Substitutions in a minibinder against CymR

The target is the HTH-type transcriptional regulator CymR from a Bacillota bacterium.

Target sequence: MKFSTRSEYGLRAMVVLAGIEDATPVSLRQIASLEQISEQYLEQIFMDLKKAELVQSIRGAYGGYLLARDASEISIRQILEVLEGPIFHCECLGKDGEQPSCSFKEEPCIVQVVWRRLQDGMDHILEGMNLRDLQQGKYL

Starting minibinder: SDTDKIIEATQEMIDNLKKLIKFLTELGQKEPSRETEELLALAQAFLPVMKRRHAAQRAAAAQ

A model of the two together, with the target as the first chain:
Amino acid sequence: MKFSTRSEYGLRAMVVLAGIEDATPVSLRQIASLEQISEQYLEQIFMDLKKAELVQSIRGAYGGYLLARDASEISIRQILEVLEGPIFHCECLGKDGEQPSCSFKEEPCIVQVVWRRLQDGMDHILEGMNLRDLQQGKYL
Amino acid sequence: SDTDKIIEATQEMIDNLKKLIKFLTELGQKEPSRETEELLALAQAFLPVMKRRHAAQRAAAAQ
């Protein structure tokens, strides 16, 4: 899992959208002003968020962006995977139907056991964080 | 080999967990969740284990 400036800016922008109560679209210029992020950088981020259907664009003079679904239905994992790509998997875990090739020669392999716990723990934490909780400061 | 890749991935996870914790603190979280702290601690404990295994592999290959 990567957590770069792109992810920080994307999450901050998504929190702005989560705070909108009256379904009024928010322009990238407005988000850029509020969060002190370059509008050009937000365009790149929102292109990917829109492609992933986490946001929707509204056309017209009063257009902009809205969340594509309720903030409580958008996990932080979904946002990070869109912006940073899939979580790294250890080759030591092996492929379907094959035993992992591991120099430690343990059964179960302690390296595989610990790495599985790390991956599962990361997935659990990121799936348990939704955008509504983040927007409200309810981080568990 | 595979131990090199695991070491690199573990270090990357530690670095990114720290960035996430910092981000959440800046958003107004007073402290990270217990689960996040435990995951970081596990990764930090795992890293030296893997480094020792890597050194042992290198020493054995040199003989």

All structures and binding outcomes here were predicted by computer, and none was measured.

1. The binder with Leu42→Phe was predicted to underperform the starting sequence, which remained the working design. In the binder's second helix, Leu42 rested against target Val114 and Leu118, and the ring reached only those same residues. This helical surface probably accommodated a branched aliphatic side chain more easily than a larger, rigid one.

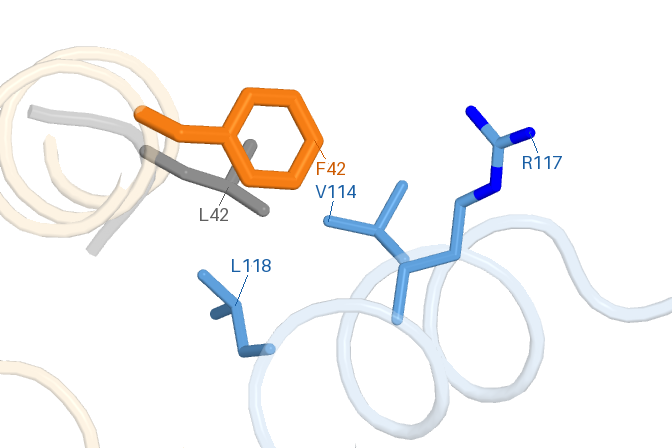
Binder Leu42→Phe beside target Val114, Arg117 and Leu118, with the old side chain gray, the new one orange and target residues blue. Dashes in these pictures mark polar contacts in a single prediction; the text follows the consensus of the predictions, so the two can differ.

2. The predicted effect of Arg53→Ile was that binding became neither stronger nor weaker, so arginine stayed. From the second helix, it had formed a salt bridge with target Glu106 and leaned on Phe104 and Val111. Isoleucine kept only Phe104, suggesting that the charge pair contributed little overall, as is common where water competes for the charges.

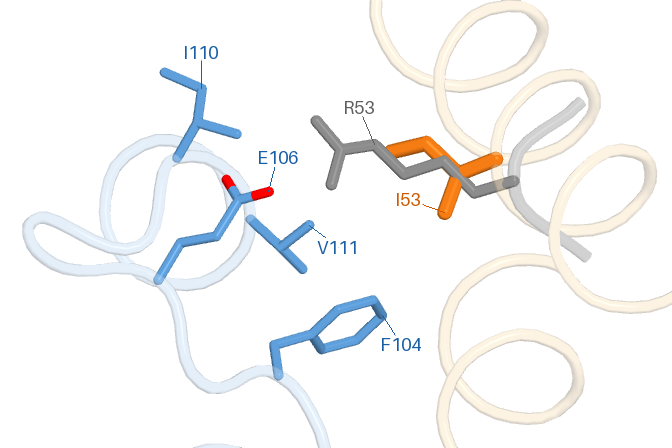
Binder Arg53→Ile with target Phe104, Glu106, Ile110 and Val111.

3. Predicted binding with Phe46→His held, and the substitution was not adopted. The second-helix phenylalanine had covered target Val111, Val114 and Leu118, whereas the smaller, more polar histidine met just Val114. Elsewhere, hydrogen bonds to target His124 and Leu140 disappeared and one to the Asp133 backbone formed. A large hydrophobic ring seemed dispensable here.

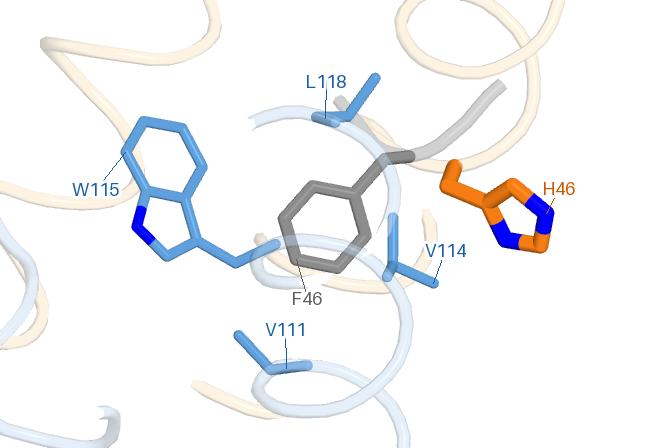
Binder Phe46→His with target Val111, Val114, Trp115 and Leu118.

4. According to the structural model, Leu20→Asn decreased binding, and leucine was retained. Both side chains touched target Phe3 from the first helix, but with asparagine the binder shifted, its Met13 leaving target Leu118 and its Asn16 leaving target Met1. A polar amide was probably a poor fit in these hydrophobic surroundings, where shedding water would bring little compensation.

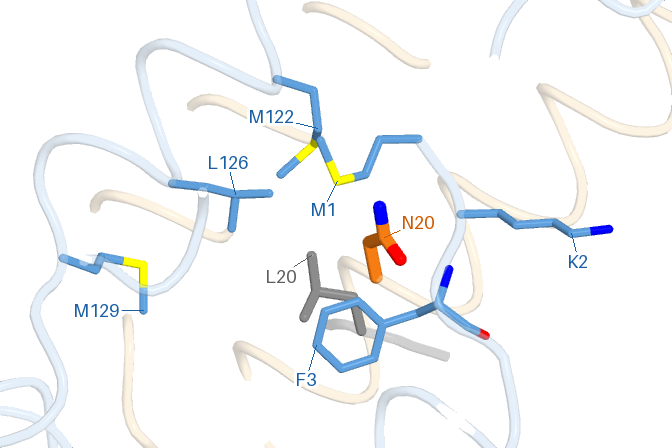
Binder Leu20→Asn with target Phe3, Met122, Leu126 and Met129.

5. In the Gln57→Met variant, the modelled interaction with the target was preserved. Glutamine, late in the second helix, had no consistent partner, and methionine only grazed target Ser103. The added hydrophobicity apparently found too little surface to bury against, and the working design was unchanged.

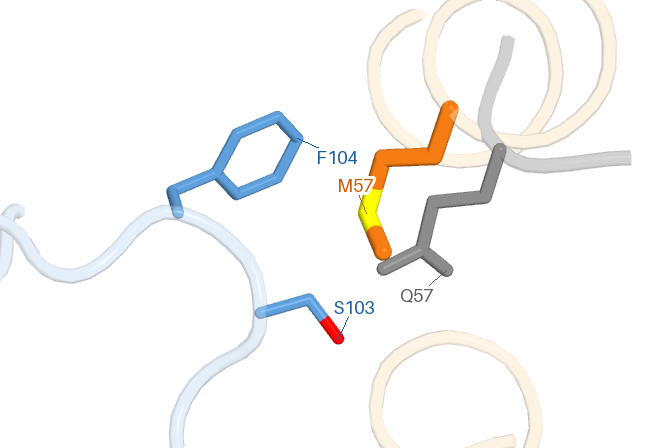
Binder Gln57→Met with target Ser103 and Phe104.

6. The binder with Asp2→Asn matched the working design in predicted binding and was set aside. In the binder's N-terminal loop, aspartate had brushed target Ser101, while asparagine brushed Cys92. Such a marginal position would plausibly be indifferent to losing its negative charge.

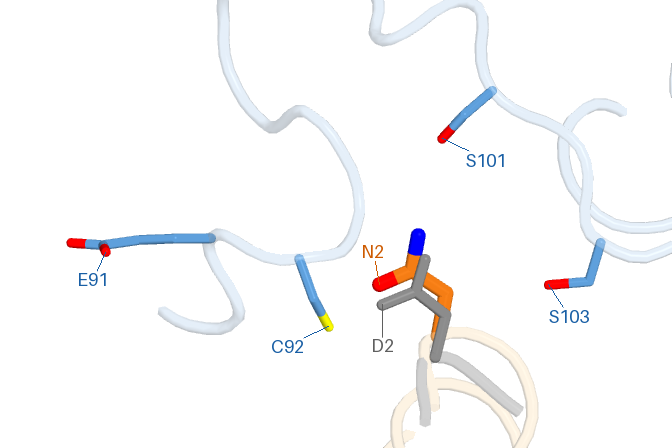
Binder Asp2→Asn with target Glu91, Cys92, Ser101 and Ser103.

7. The expected effect of Ser33→Pro was no real change in binding, so serine remained. Near the start of the second helix, it had touched target Leu140 and hydrogen-bonded to that residue's backbone. Proline made no lasting contact. The bond to the target's chain end may have been worth little, and a helix's first turn often tolerates proline.

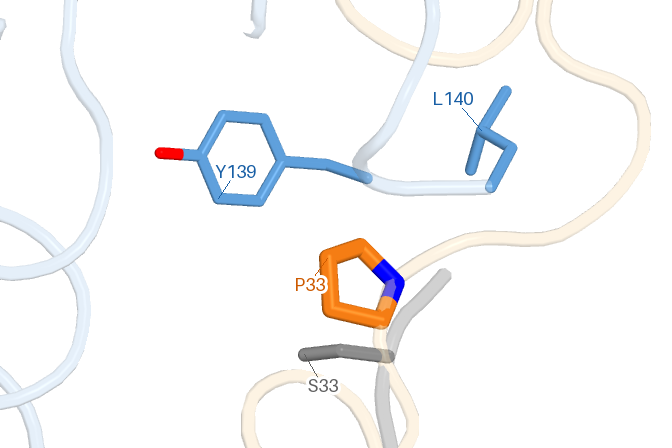
Binder Ser33→Pro with target Tyr139 and Leu140.

8. Computed binding with Phe23→Tyr worsened, and the substitution was dropped. The first-helix phenylalanine had nestled among target Phe3, Glu8, Leu11 and Arg12, and tyrosine kept all but Arg12. Its hydroxyl gained no hydrogen bond to the target, so it may have disturbed a snug, largely nonpolar fit without giving anything back.

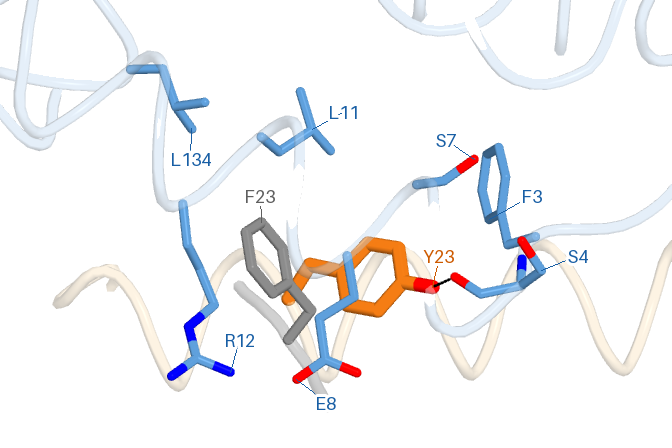
Binder Phe23→Tyr with target Phe3, Glu8, Leu11, Arg12 and Leu134.

9. According to the model, Asn16→Phe increased binding, and this variant became the working design. From the first helix, asparagine had lain along target Met1, Lys2 and Phe3, hydrogen-bonding to the backbones of Met1 and Phe3. Phenylalanine gave up those bonds but kept the neighbours and also reached target Leu80, Phe88, Met122 and Leu126. Filling this hydrophobic pocket probably outweighed what the amide had offered, though that need not make a ring the only workable choice.

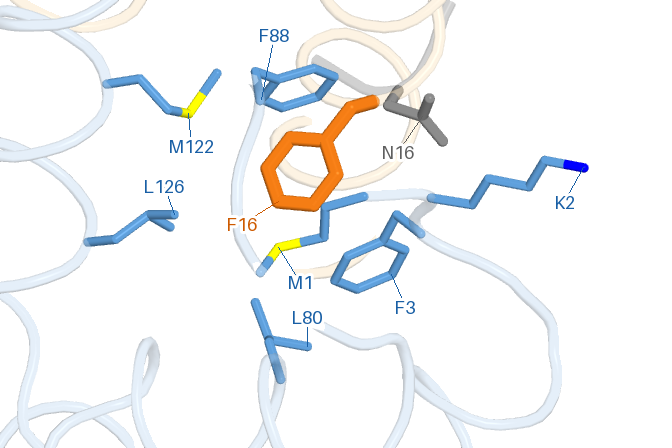
Binder Asn16→Phe with target Met1, Phe3, Leu80, Phe88, Met122 and Leu126.

10. In the Leu27→Phe variant, the predicted interaction stayed about as strong, and leucine was kept. At the end of the first helix, it had touched only target Leu134. The ring added Arg12, Val15 and Lys138, and a main-chain hydrogen bond formed with target Lys138. The contacts did not explain why this broader footprint brought no benefit.

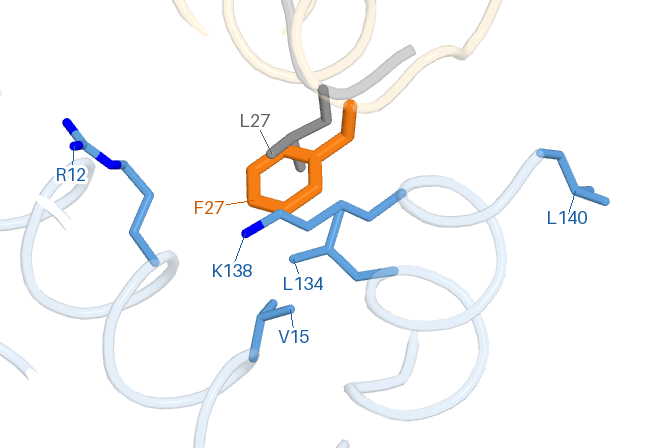
Binder Leu27→Phe with target Arg12, Val15, Leu134 and Lys138.

11. The binder with Asp2→Arg and Phe16→Ser was computed to match the working design, and neither substitution went forward. Arginine traded a hydrogen bond that aspartate now made to target Ser103 for glancing contact with Glu91 and Ser103. Serine vacated the hydrophobic pocket but restored the bonds to the target backbone at Met1 and Phe3. Those bonds may have compensated, or arginine may have helped. The paired change left this unresolved, but it cautioned against treating binder Phe16 as essential.

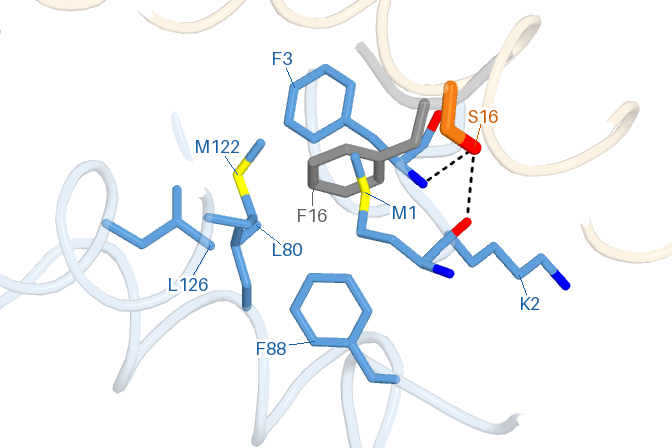
Binder Phe16→Ser with target Met1, Phe3, Leu80, Phe88, Met122 and Leu126.

12. The expected result of Leu39→Val with Arg53→Ala was that binding stayed level, so the working design stood. In the second helix, the shorter valine lost target Leu118 but retained Gly121, Met122 and Ile125. Alanine gave up both target Phe104 and the Glu106 salt bridge. As in round 2, that charge pair appeared expendable.

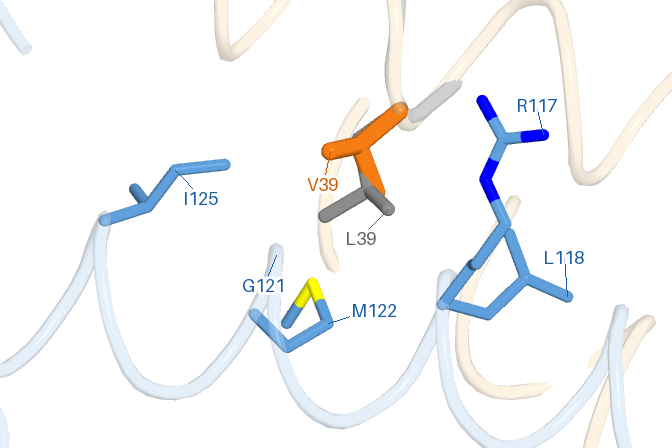
Binder Leu39→Val with target Leu118, Gly121, Met122 and Ile125.

13. Predicted binding with Leu27→Tyr and Phe46→Leu improved, and both entered the working design. Tyrosine extended beyond target Leu134 to Arg12, Val15 and Lys138, a plausible home for a ring that can lie along long basic side chains. Leucine at binder position 46 kept target Val111 and Val114 but released Leu118. In the binder's first helix, Thr10 gained a hydrogen bond to target Trp115 and Ile6 reached target Phe104, while Phe16 withdrew from target Leu80 and Leu126. The helices may have settled more favorably, but neither substitution was tested alone, so the credit belonged to the pair.

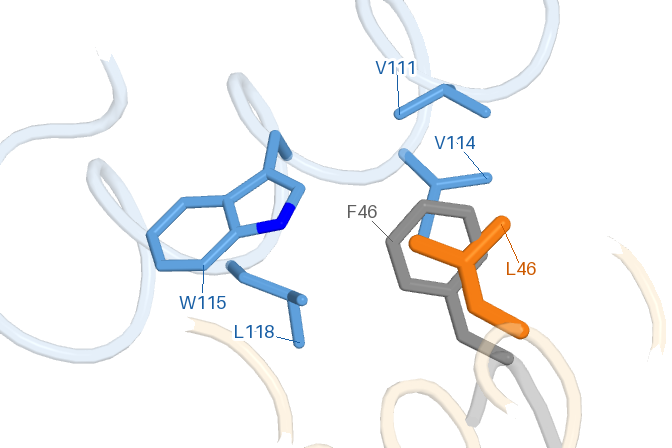
Binder Phe46→Leu with target Val111, Val114, Trp115 and Leu118.

14. In the model, Phe23→Met with Ala43→Phe decreased binding sharply, and both were discarded. Binder Phe23 had sat against target Phe3, Leu11 and Leu134, and Ala43, in the second helix, against target Leu118. The variant could not be placed reliably on the target, leaving no new contacts to interpret. Losing an aromatic anchor, forcing a ring into an alanine-sized space, or both could have been responsible.

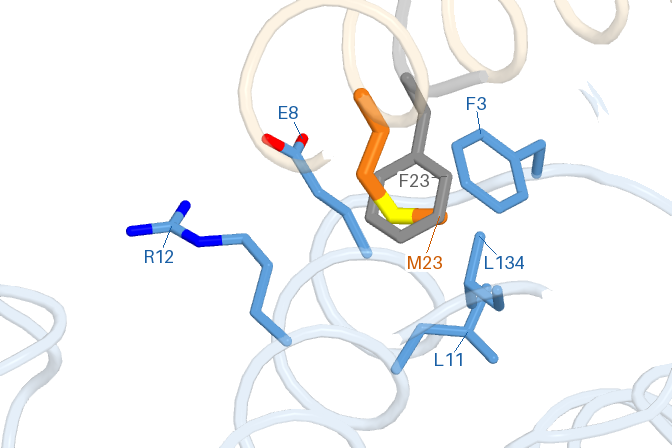
Binder Phe23→Met with target Phe3, Glu8, Leu11, Arg12 and Leu134.

15. In the variant with Lys19→His and Leu20→Pro, the predicted interaction was greatly weakened, and the pair was rejected. Histidine lost the lysine's contact with target Phe3, while proline kept Phe3 but lost the leucine's reach to Leu126. Proline lacks the backbone amide hydrogen needed within a helix, so distortion of the first helix was a reasonable suspect, although its effect was not separated from that of histidine.

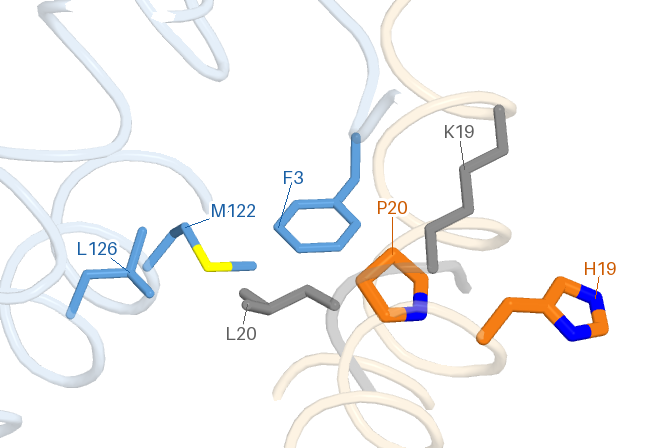
Binder Lys19→His and Leu20→Pro with target Phe3, Met122 and Leu126.

16. The binder with Gln29→Val and Leu46→Phe was predicted to underperform the working design and was not kept. In the loop between the helices, glutamine had touched target Met129, Asp133 and Leu134 and hydrogen-bonded to the Asp133 backbone. Valine lost that bond and met target Gly137 and Tyr139 instead. Phenylalanine regained target Leu118, while the first-helix contacts acquired in round 13 vanished, including the bond to target Trp115. This reversal hinted that leucine had helped seat the binder, though the loop change could also have caused the decline.

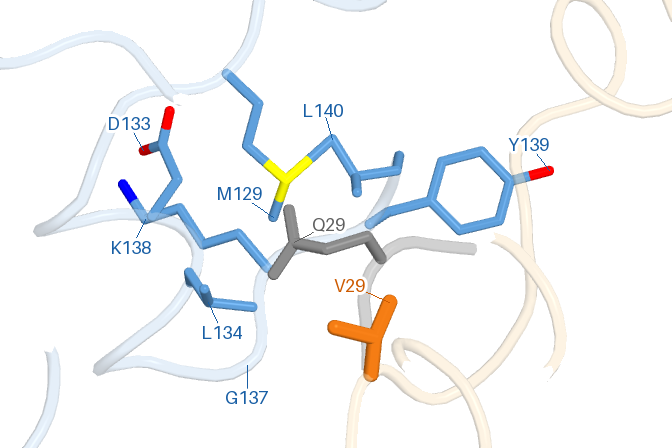
Binder Gln29→Val with target Met129, Asp133, Leu134, Gly137 and Tyr139.

The best design overall came from round 13 and carried Asn16→Phe, Leu27→Tyr and Phe46→Leu. It was predicted to bind far better than the starting minibinder, with a confidently modelled interface.

Final sequence: SDTDKIIEATQEMIDFLKKLIKFLTEYGQKEPSRETEELLALAQALLPVMKRRHAAQRAAAAQ

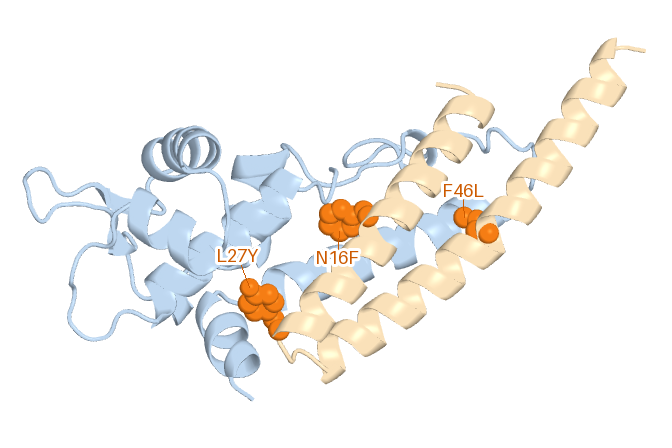
The final complex, with the target pale blue, the binder pale orange and the side chains from Asn16→Phe, Leu27→Tyr and Phe46→Leu as orange spheres.

For this target, the predictions favored a mostly hydrophobic face spread across two helices. On the binder's first helix, that meant Leu20 against target Phe3 and Leu126, and Phe23 against target Phe3, Leu11 and Leu134. At binder position 16, phenylalanine reaching toward target Phe88 and Met122 was preferred to asparagine, although serine was tolerated alongside Asp2→Arg. On the second helix, modest aliphatic side chains at positions 39, 42, 43 and 46 suited the target helix running through Val111, Val114, Leu118 and Ile125. Binder Leu46 was favored in combination with the aromatic Tyr27, which lay near target Arg12 and Lys138.

The predictions argued against asparagine at binder position 20, an added hydroxyl at 23 and a phenyl ring at 42. Paired substitutions also cast suspicion on proline within the first helix, histidine at 19, methionine at 23, bulk at 43 and valine in place of the hydrogen-bonding Gln29. Changes at the peripheral positions 2, 33, 53 and 57 made little predicted difference, even when they removed a hydrogen bond or salt bridge.